Interviewer: What chemical problem does this site pose?

Designer: It mixes grease and charge. The target is a type III secretion system chaperone from Succinivibrio, and the site combines nonpolar helix and strand residues with several acidic ones. A binder has to cover the first and answer the second, while exposed strand edges offer backbone hydrogen bonds.

Interviewer: Here are the two chains, the binder being a 79-residue minibinder.
Target: MKSDELLKQLGEVLNIELSFTENGYCSVLFDEDEVVFEKFGSQLYLISELGKIQDNMQVLRRVLSANYLGEESGQATISIKEEDDTFVMHRIIDGDIPYPDFEKVLIIFLKAVRYWKEWISIPFPEDADKKNEASVRPDFSIMVDQLS
Starting binder: QLMPRIVIAGNWDGLSREARREVARAARRVLKKYDYKGRVFILFNPDEPSRLQVNIPDADEDLREDIEDAVLEVVEANQ

Co-folded model of the target and the binder:
Amino acid sequence: MKSDELLKQLGEVLNIELSFTENGYCSVLFDEDEVVFEKFGSQLYLISELGKIQDNMQVLRRVLSANYLGEESGQATISIKEEDDTFVMHRIIDGDIPYPDFEKVLIIFLKAVRYWKEWISIPFPEDADKKNEASVRPDFSIMVDQLS
Amino acid sequence: QLMPRIVIAGNWDGLSREARREVARAARRVLKKYDYKGRVFILFNPDEPSRLQVNIPDADEDLREDIEDAVLEVVEANQ
């Protein structure tokens, strides 16, 4: 019910009519980034696929460290969806928060999604010069500060 | 501020992820053709997924219709 009001207000801001399906989902594409809104009890889930897993220990370690205290994940969680072999970002919020707080959460979530989709899309070569590979990937805090 | 250029929502559960990406690409191609800098809102009808609403503030009807046609062509090709 409260999540329904957040989604309705989001639709008003976006000038589009938004509602959950009977299964409790609403999928919205924000430019190139799809976010699935899912209600679950009194909570609202924000979910976005980031890309195919690179089965490389340096990649997996970096993604795990990004989750530490939410500092490089935009207070979200990056995990593996085993069924699809993909990295997925999600955030769980209280559906009872004021809309302005929800909008701030969504903006930060989309910035984190955009950063990690780009980071994950760059192949990590097993035999390549690791110095060169590191130099082409921007730091999360620099990129997020420069977005919007 | 939440300022996307293209927002697509509604009932498109019958479209694969690849088809959804192709819908977005089709809309972008039309926007580029018209050099349109504004925002586009596309809503798939929950009862009839092949029916959609396209809202483009301050745009002429030709742009709106071209986006509708391009999106529907992708939807029909991927059903």
């Amino acid at each position: 019910m409260k999540s329904d009001e957040l989604l309705k207000q989001l639709g008003e801001v976006l000038n589009i009519e938004l509602s959950f399906t009977e299964n409790g989902y609403c999928s919205v594409l924000f430019d190139e980034d799809e976010v699935v809104f899912e209600k679950f009890g009194s909570q609202l889930y924000l979910i976005s696929e980031l890309g195919k897993i690179q089965d490389n220990m340096q990649v997996l370690r970096r993604v795990l460290s990004a989750n530490y205290l939410g500092e490089e994940s935009g207070q979200a969680t990056i995990s593996i969806k085993e069924e699809d072999d993909t990295f997925v970002m999600h955030r769980i919020i209280d559906g009872d928060i004021p809309y302005p707080d929800f909008e701030k959460v969504l903006i930060i979530f989309l910035k984190a999604v955009r950063y990690w989709k780009e980071w994950i899309s760059i192949p990590f070569p097993e035999d390549a010069d690791k110095k060169n590979e590191a130099s082409v990937r921007p730091d999360f805090s620099i990129m997020v500060d420069q977005l919007s | 501020q939440l300022m996307p250029r293209i927002v697509i929502a509604g009932n498109w559960d019958g479209l694969s992820r690849e088809a959804r990406r192709e819908v977005a690409r089709a809309a972008r191609r039309v926007l580029k053709k018209y050099d349109y800098k504004g925002r586009v809102f596309i809503l798939f009808n929950p009862d009839e997924p092949s029916r959609l609403q396209v809202n483009i503030p301050d745009a002429d009807e030709d742009l709106r219709e071209d986006i509708e046609d391009a999106v529907l062509e992708v939807v029909e090709a991927n059903q």

Designer: One caution: the structures and outcomes here are all computed by a structural model, plausible but untested. Each candidate is built on the running best and compared with it.

Interviewer: The first candidate carries I8T, in the binder's first strand, and F41K, in its second. How does it fare?

Designer: The predicted effect is strongly negative, so the start remains the running best. Ile8 had covered the target's Leu29 and shared backbone hydrogen bonds with it, while Phe41 lay against Leu14 and Asn15. The model no longer places the new binder confidently, so its contacts can't be read. Perhaps a more polar residue and a new charge suit these surfaces poorly, but the two aren't separated.

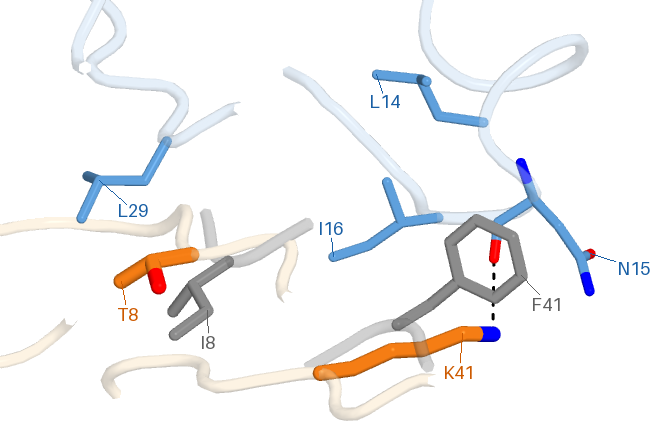
Close-up of I8T and F41K near target residues Leu14, Asn15, Ile16 and Leu29, with the old side chains gray, the new ones orange and the target blue. In every panel, a dashed line is a polar contact in that particular model; the text goes by what most predictions agree on, which may be fewer bonds.

Interviewer: Next, R5Q in the loop before strand 1, with F41A in strand 2.

Designer: This pair is expected to be a much stronger binder and becomes the running best. Residue 5 keeps its backbone hydrogen bond to the target's Asp31. Ala41 touches Ile16 instead of Leu14 and Asn15. Nearby, the binder's Met3 gains Leu14, Phe30 and Ile107, while Leu2 gives up Leu14 and Leu106, and Pro4 gives up Leu14. A smaller residue at 41 may let the neighbors resettle, though R5Q could share the credit.

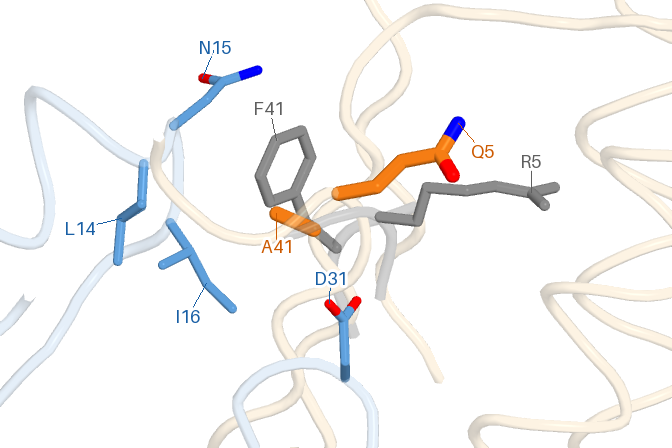
Close-up of F41A and R5Q near target residues Leu14, Asn15, Ile16 and Asp31.

Interviewer: Now M3Q in that same loop, and R25M in helix 1.

Designer: Predicted affinity is higher, and both substitutions are carried forward. That's curious, because Met3 loses its three nonpolar partners and Arg25 its salt bridge with the target's Glu32, and neither replacement makes a steady contact. Leu2, however, now reaches Leu14, Glu103 and Leu106. The binder's Arg21 also no longer sits near the target's Lys117, so less repulsion between like charges may contribute.

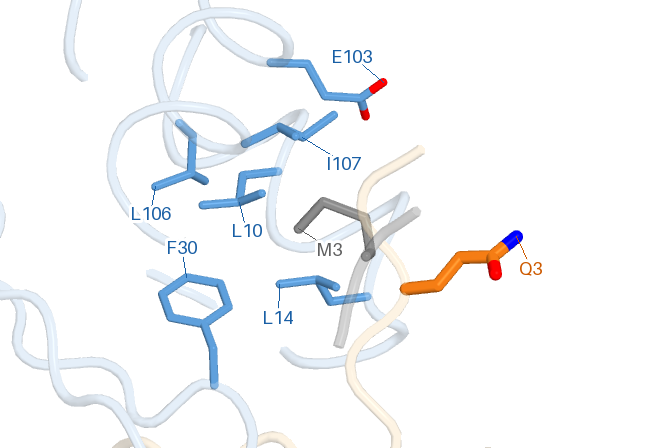
Close-up of M3Q near target residues Leu10, Leu14, Phe30, Glu103, Leu106 and Ile107.

Interviewer: What about R17S in helix 1 with L43F in strand 2?

Designer: Together they are predicted to be tolerated, with little change, and the running best stays. Arg17 had paired with the target's Glu34 and Glu49; Ser17 holds neither. Phe43 keeps Leu43's contact with Ile16 and adds Glu17. The larger aromatic side chain may offset the lost charge pairs, but the pairing hides each separate effect.

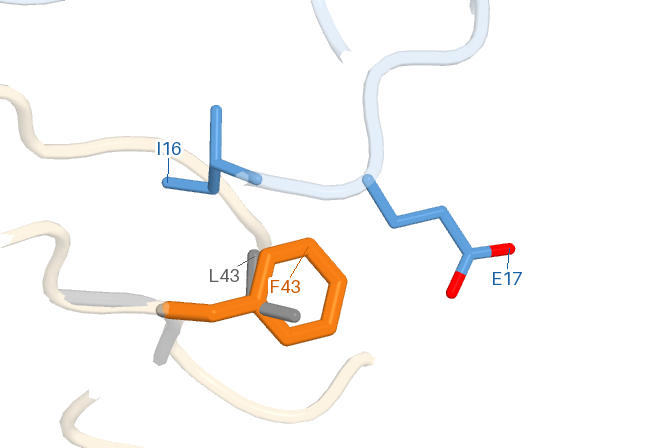
Close-up of L43F near target residues Ile16 and Glu17.

Interviewer: And R28F, in helix 1, with R39L, in the loop before strand 2?

Designer: This one is expected to be a weaker binder, so it is dropped. Arg28 had a salt bridge with the target's Asp31, and Phe28 merely rests against that residue. Leu39 trades a side-chain hydrogen bond to the backbone of Val13 for contact with Leu14, and the binder's Val7 loses Ile16. An uncharged ring can't replace arginine's attraction to an acid, which may be part of the cost.

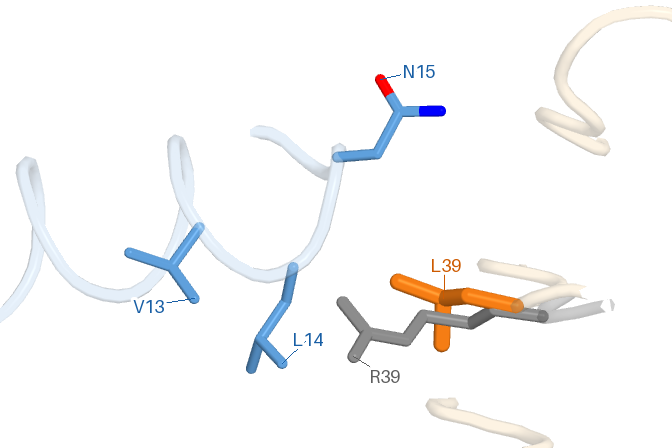
Close-up of R39L near target residues Val13, Leu14 and Asn15.

Interviewer: Then Q5N, in the first loop, and A41K, in strand 2.

Designer: The pair is predicted to be severely damaging, and the running best holds. Asn5 retains the backbone hydrogen bond to Asp31. Lys41 leaves Ile16 and hydrogen-bonds to the backbone of Leu14, while the binder's Arg39 and Asn55 lose their hydrogen bonds to Val13 and Asn15. A charge replacing a small nonpolar residue beside Ile16 is a plausible culprit, though not an isolated one.

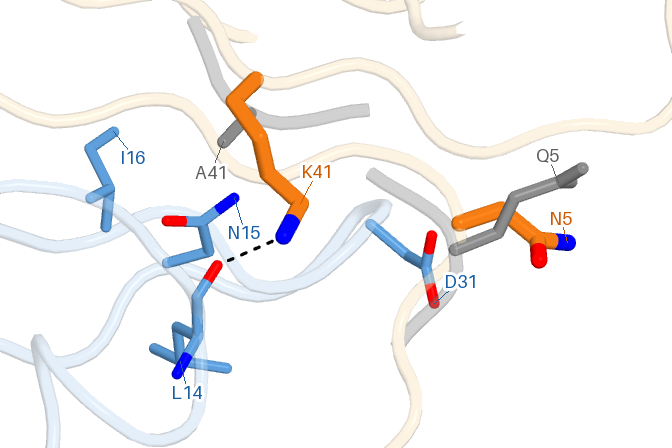
Close-up of A41K and Q5N near target residues Leu14, Asn15, Ile16 and Asp31.

Interviewer: I8N returns to strand 1, and N55H falls in strand 3. The result?

Designer: It is expected to reduce affinity greatly, and it goes no further. Asn8 still bonds to Leu29 through its backbone and still touches it. His55 only grazes Asn15, where Asn55 had hydrogen-bonded to its backbone. Val7 also loses Ile16, and Trp12 loses Leu29. A polar amide is a poorer match than isoleucine for leucine, which may matter here.

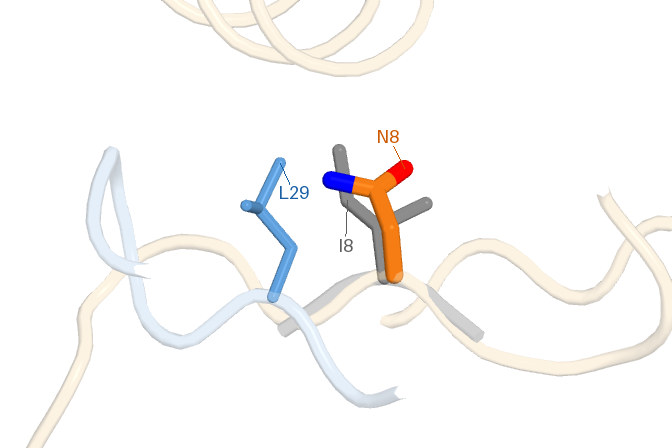
Close-up of I8N near target residue Leu29.

Interviewer: How about L2D, near the start of the binder, with R17K in helix 1?

Designer: The predicted effect is close to neutral, so nothing is carried forward. Leu2 had covered Leu14, Glu103, Leu106 and Ile107; Asp2 just brushes the target's Arg114. Lys17 keeps the salt bridge with Glu49 but not the one with Glu34. Asp2's attraction to Arg114 might soften the loss of nonpolar contact, but that is only a guess.

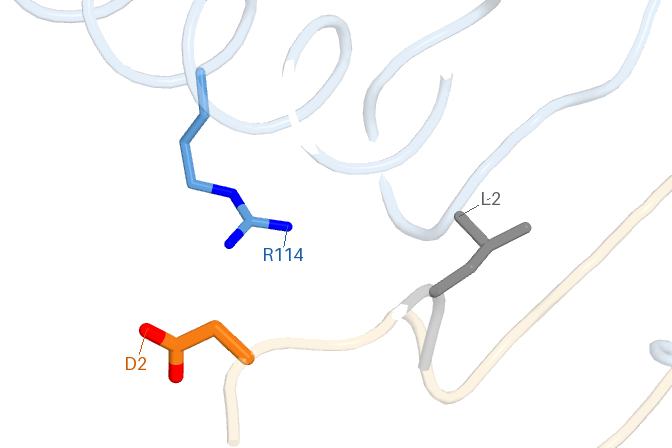
Close-up of L2D near target residue Arg114, with the old binder laid onto the new pose.

Interviewer: Q1F, at the very first residue, and I42M, in strand 2?

Designer: This candidate is predicted to be a far weaker binder, and the running best stays. The contacts don't explain why. Phe1 grazes Ile107 just as Gln1 did, and Met42 grazes Ile16 just as Ile42 did. Elsewhere, Arg39 now touches Leu14 and Val7 loses Ile16, which seems little to account for so large a drop.

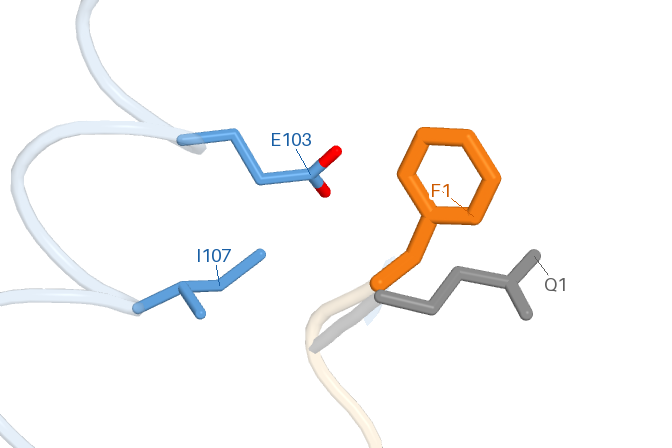
Close-up of Q1F near target residues Glu103 and Ile107.

Interviewer: Next come L2M in the first loop and R20T in helix 1.

Designer: Predicted affinity is lower, and both are set aside. Met2 shifts toward Leu110, Lys111 and Arg114, keeping only Ile107 from Leu2's partners. Thr20 loses Arg20's salt bridge with Glu34 and only grazes Leu29. Pro4 swaps Leu14 for Leu147, while Val7 and Trp12 lose Ile16 and Leu29. Threonine has no charge to offer Glu34, a possible reason for the decline.

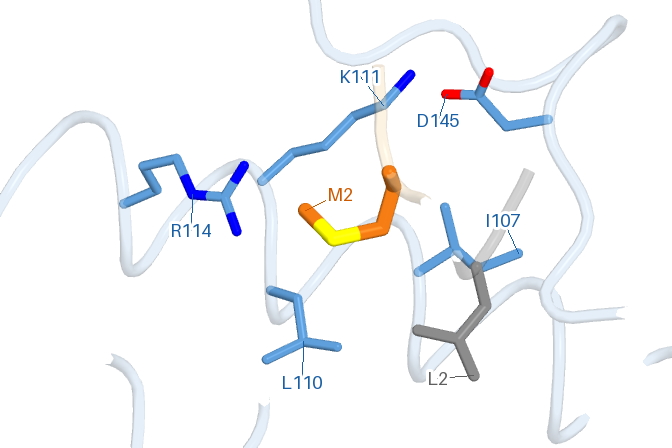
Close-up of L2M near target residues Ile107, Leu110, Lys111, Arg114 and Asp145, with the old binder laid onto the new pose.

Interviewer: V7N in strand 1, together with A41R in strand 2?

Designer: The pair is predicted to be highly damaging, leaving the running best in place. Val7 had covered Leu14 and Ile16, and Ala41 had touched Ile16. The model settles on no trustworthy placement for the new version, so there are no new contacts to compare. Polar and charged replacements may fit that nonpolar patch badly, but their shares are unknown.

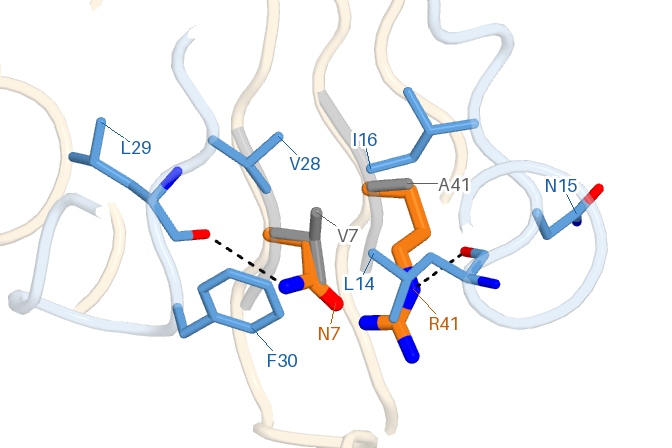
Close-up of V7N and A41R near target residues Leu14, Asn15, Ile16, Val28, Leu29 and Phe30.

Interviewer: V7A and A9F both fall in strand 1. What happens?

Designer: They are expected to reduce affinity sharply, and neither is kept. Again the binder's placement is too uncertain to read. Before the change, Val7 covered Leu14 and Ile16, while Ala9 lightly touched Ile16, Leu18, Ser27 and Val28. Alanine offers less nonpolar surface at 7 and phenylalanine adds bulk at 9; either could be at fault.

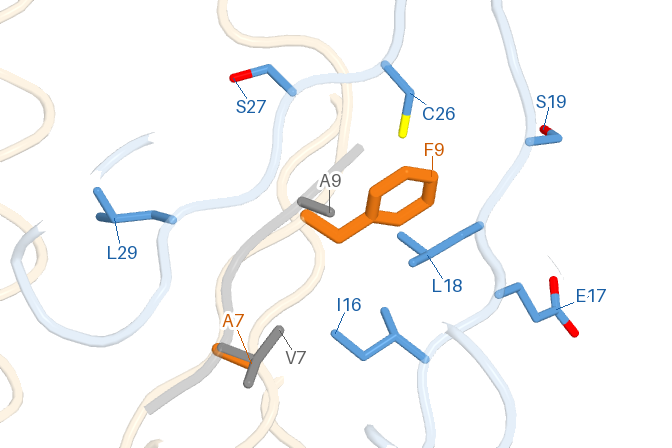
Close-up of A9F and V7A near target residues Ile16, Glu17, Leu18, Ser19, Cys26, Ser27 and Leu29.

Interviewer: P4E sits in the first loop and I6R in strand 1. How do they do?

Designer: Badly: a much weaker binder is expected, and the running best survives. Pro4 had touched Leu14 and Phe30, but Glu4 holds no steady contact. Arg6 keeps the backbone hydrogen bonds to Asp31 and also lies against it. Gln5, though, loses its own backbone bond to Asp31. Glutamate's charge is poorly suited to a nonpolar pocket, which may explain part of the result.

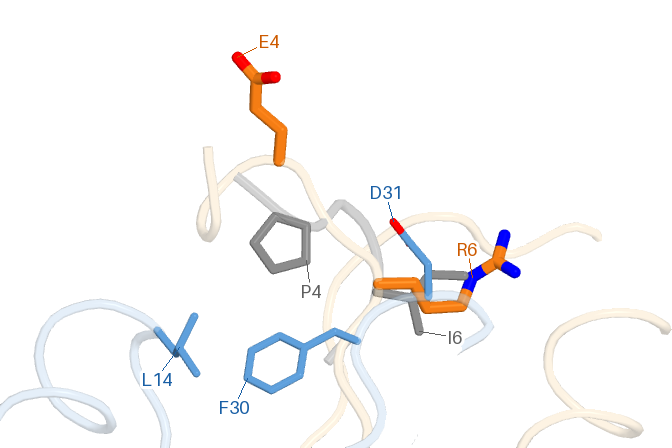
Close-up of I6R and P4E near target residues Leu14, Phe30 and Asp31.

Interviewer: W12F, in the loop after strand 1, with R39H, before strand 2?

Designer: The combination is predicted to be advantageous and becomes the running best. Phe12 keeps Leu29 and adds Ser27. His39 exchanges a side-chain hydrogen bond to Val13's backbone for one to Leu14's, and also touches Leu14. Leu2 gains Phe30, Arg20 gains Leu29 and Ala24 gains Glu32. A smaller aromatic ring at 12 may fit more easily, but R39H may matter as much.

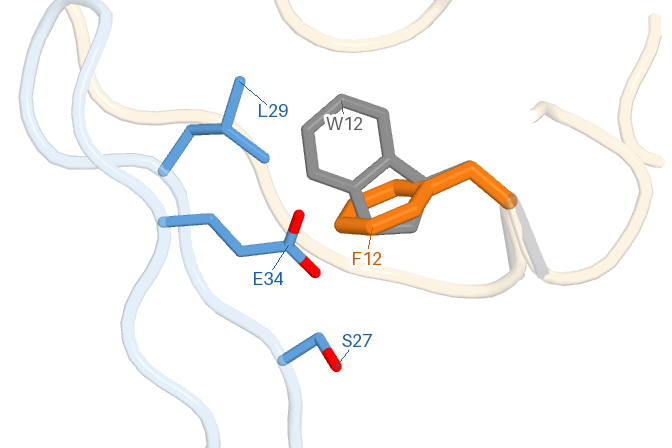
Close-up of W12F near target residues Ser27, Leu29 and Glu34.

Interviewer: On that new background, Q5N and I6Q, neighbors at the start of strand 1?

Designer: The predicted effect is strongly negative, so they are not adopted. Both residues keep their backbone hydrogen bonds to Asp31, so those can't explain the fall. Val7 loses Ile16, Arg20 loses Leu29 and Arg28 loses its salt bridge with Asp31. Glutamine is more polar than isoleucine, which may contribute, but the contacts leave much unexplained.

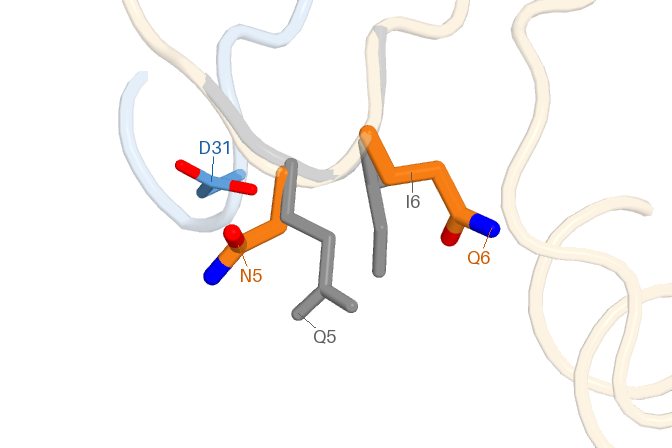
Close-up of I6Q and Q5N near target residue Asp31.

Interviewer: L2M again, this time with N55D in strand 3?

Designer: It is predicted to be tolerated, with affinity about level, and the running best remains. Met2 keeps Phe30, Glu103, Leu106 and Ile107, giving up Leu14 for Leu110. Asp55 grazes Asn15 much as Asn55 did. One flexible nonpolar side chain standing in for another probably changes little.

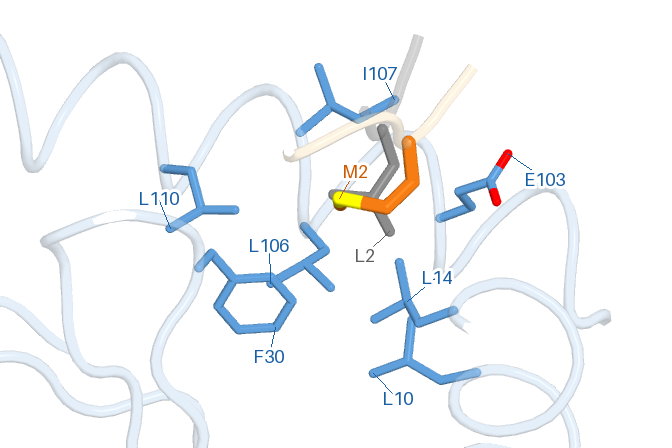
Close-up of L2M near target residues Leu10, Leu14, Phe30, Glu103, Leu106, Ile107 and Leu110.

Interviewer: P4K in the first loop, and L43W in strand 2?

Designer: This is expected to be a weaker binder, and it is left behind. Lys4 stays on Phe30 and gains Asp31, but loses Leu14 and sits near the target's Arg114. Trp43 still touches Ile16. Leu2 loses Phe30, Val7 loses Ile16 and Ala24 loses Glu32. Repulsion between Lys4 and Arg114 may add to the cost.

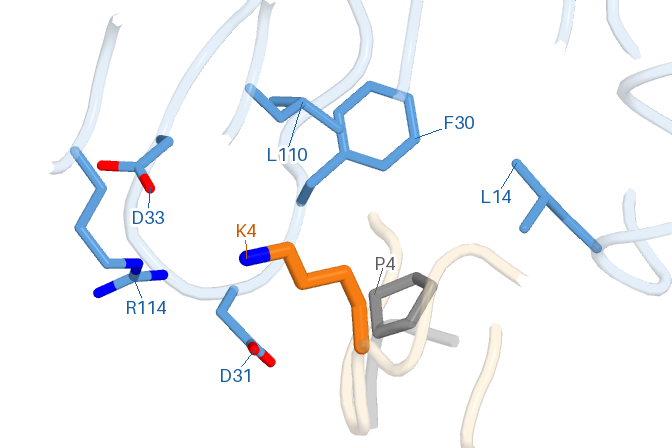
Close-up of P4K near target residues Leu14, Phe30, Asp31, Asp33, Leu110 and Arg114.

Interviewer: And P4K with A41F in strand 2?

Designer: Predicted affinity is lower here too, so the running best is unchanged. Lys4 touches Phe30 and Asp31 but not Leu14. Phe41 covers Leu14 and Asn15 instead of Ile16, while Leu2 loses Leu14 and Phe30, and Val7 loses Leu14. Swapping proline for a charged residue may weaken the nonpolar cover, though the bulk at 41 could matter as well.

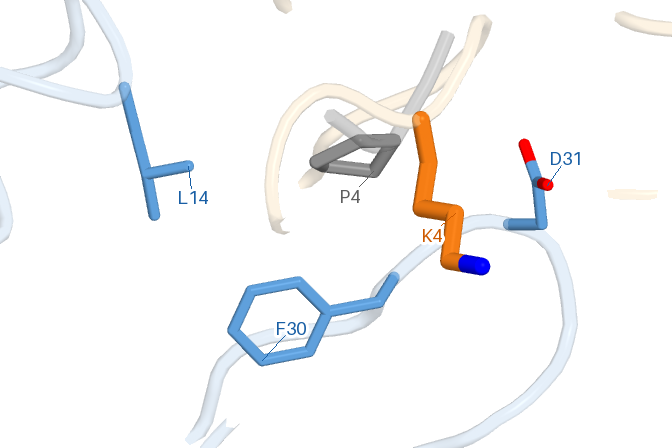
Close-up of P4K near target residues Leu14, Phe30 and Asp31.

Interviewer: So which design finishes on top?

Designer: The one carrying M3Q, R5Q, W12F, R25M, R39H and F41A, predicted to be a far stronger binder than the start.
Final binder: QLQPQIVIAGNFDGLSREARREVAMAARRVLKKYDYKGHVAILFNPDEPSRLQVNIPDADEDLREDIEDAVLEVVEANQ

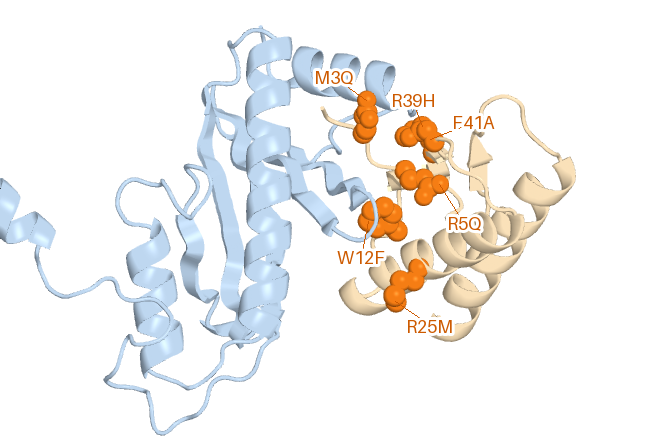
The whole final complex, with the target pale blue, the binder pale orange and the side chains that differ from the start shown as orange spheres.

Interviewer: What, then, does this target want from a binder?

Designer: The predictions favor a nonpolar first strand: Val7 against Leu14 and Ile16, and Ile8 against Leu29. Ile6 belongs with them, although its listed contacts are backbone hydrogen bonds to Asp31. Every polar or charged replacement at these three positions falls in a sharply worse pair, as does V7A. Pro4 is best kept on Leu14 and Phe30, since both lysine and glutamate appear only in losing pairs.

At 41, small alanine looks best; lysine and arginine accompany large losses, and phenylalanine a plainer one. At 5, glutamine is favored over asparagine, for reasons the contacts don't show. Phe12 and His39 arrive together, so they share the credit.

Positive side chains suit the acidic rim: Arg20 toward Glu34, and Arg28 toward Asp31 and Glu32. Arg17 pairs with Glu34 and Glu49 yet seems replaceable, at least alongside the partners tried. Position 2 is also forgiving, accepting methionine or even aspartate in near-neutral pairs. What to avoid is charge or extra polarity on the nonpolar core. Because every candidate changes two residues, these are leanings, not settled rules.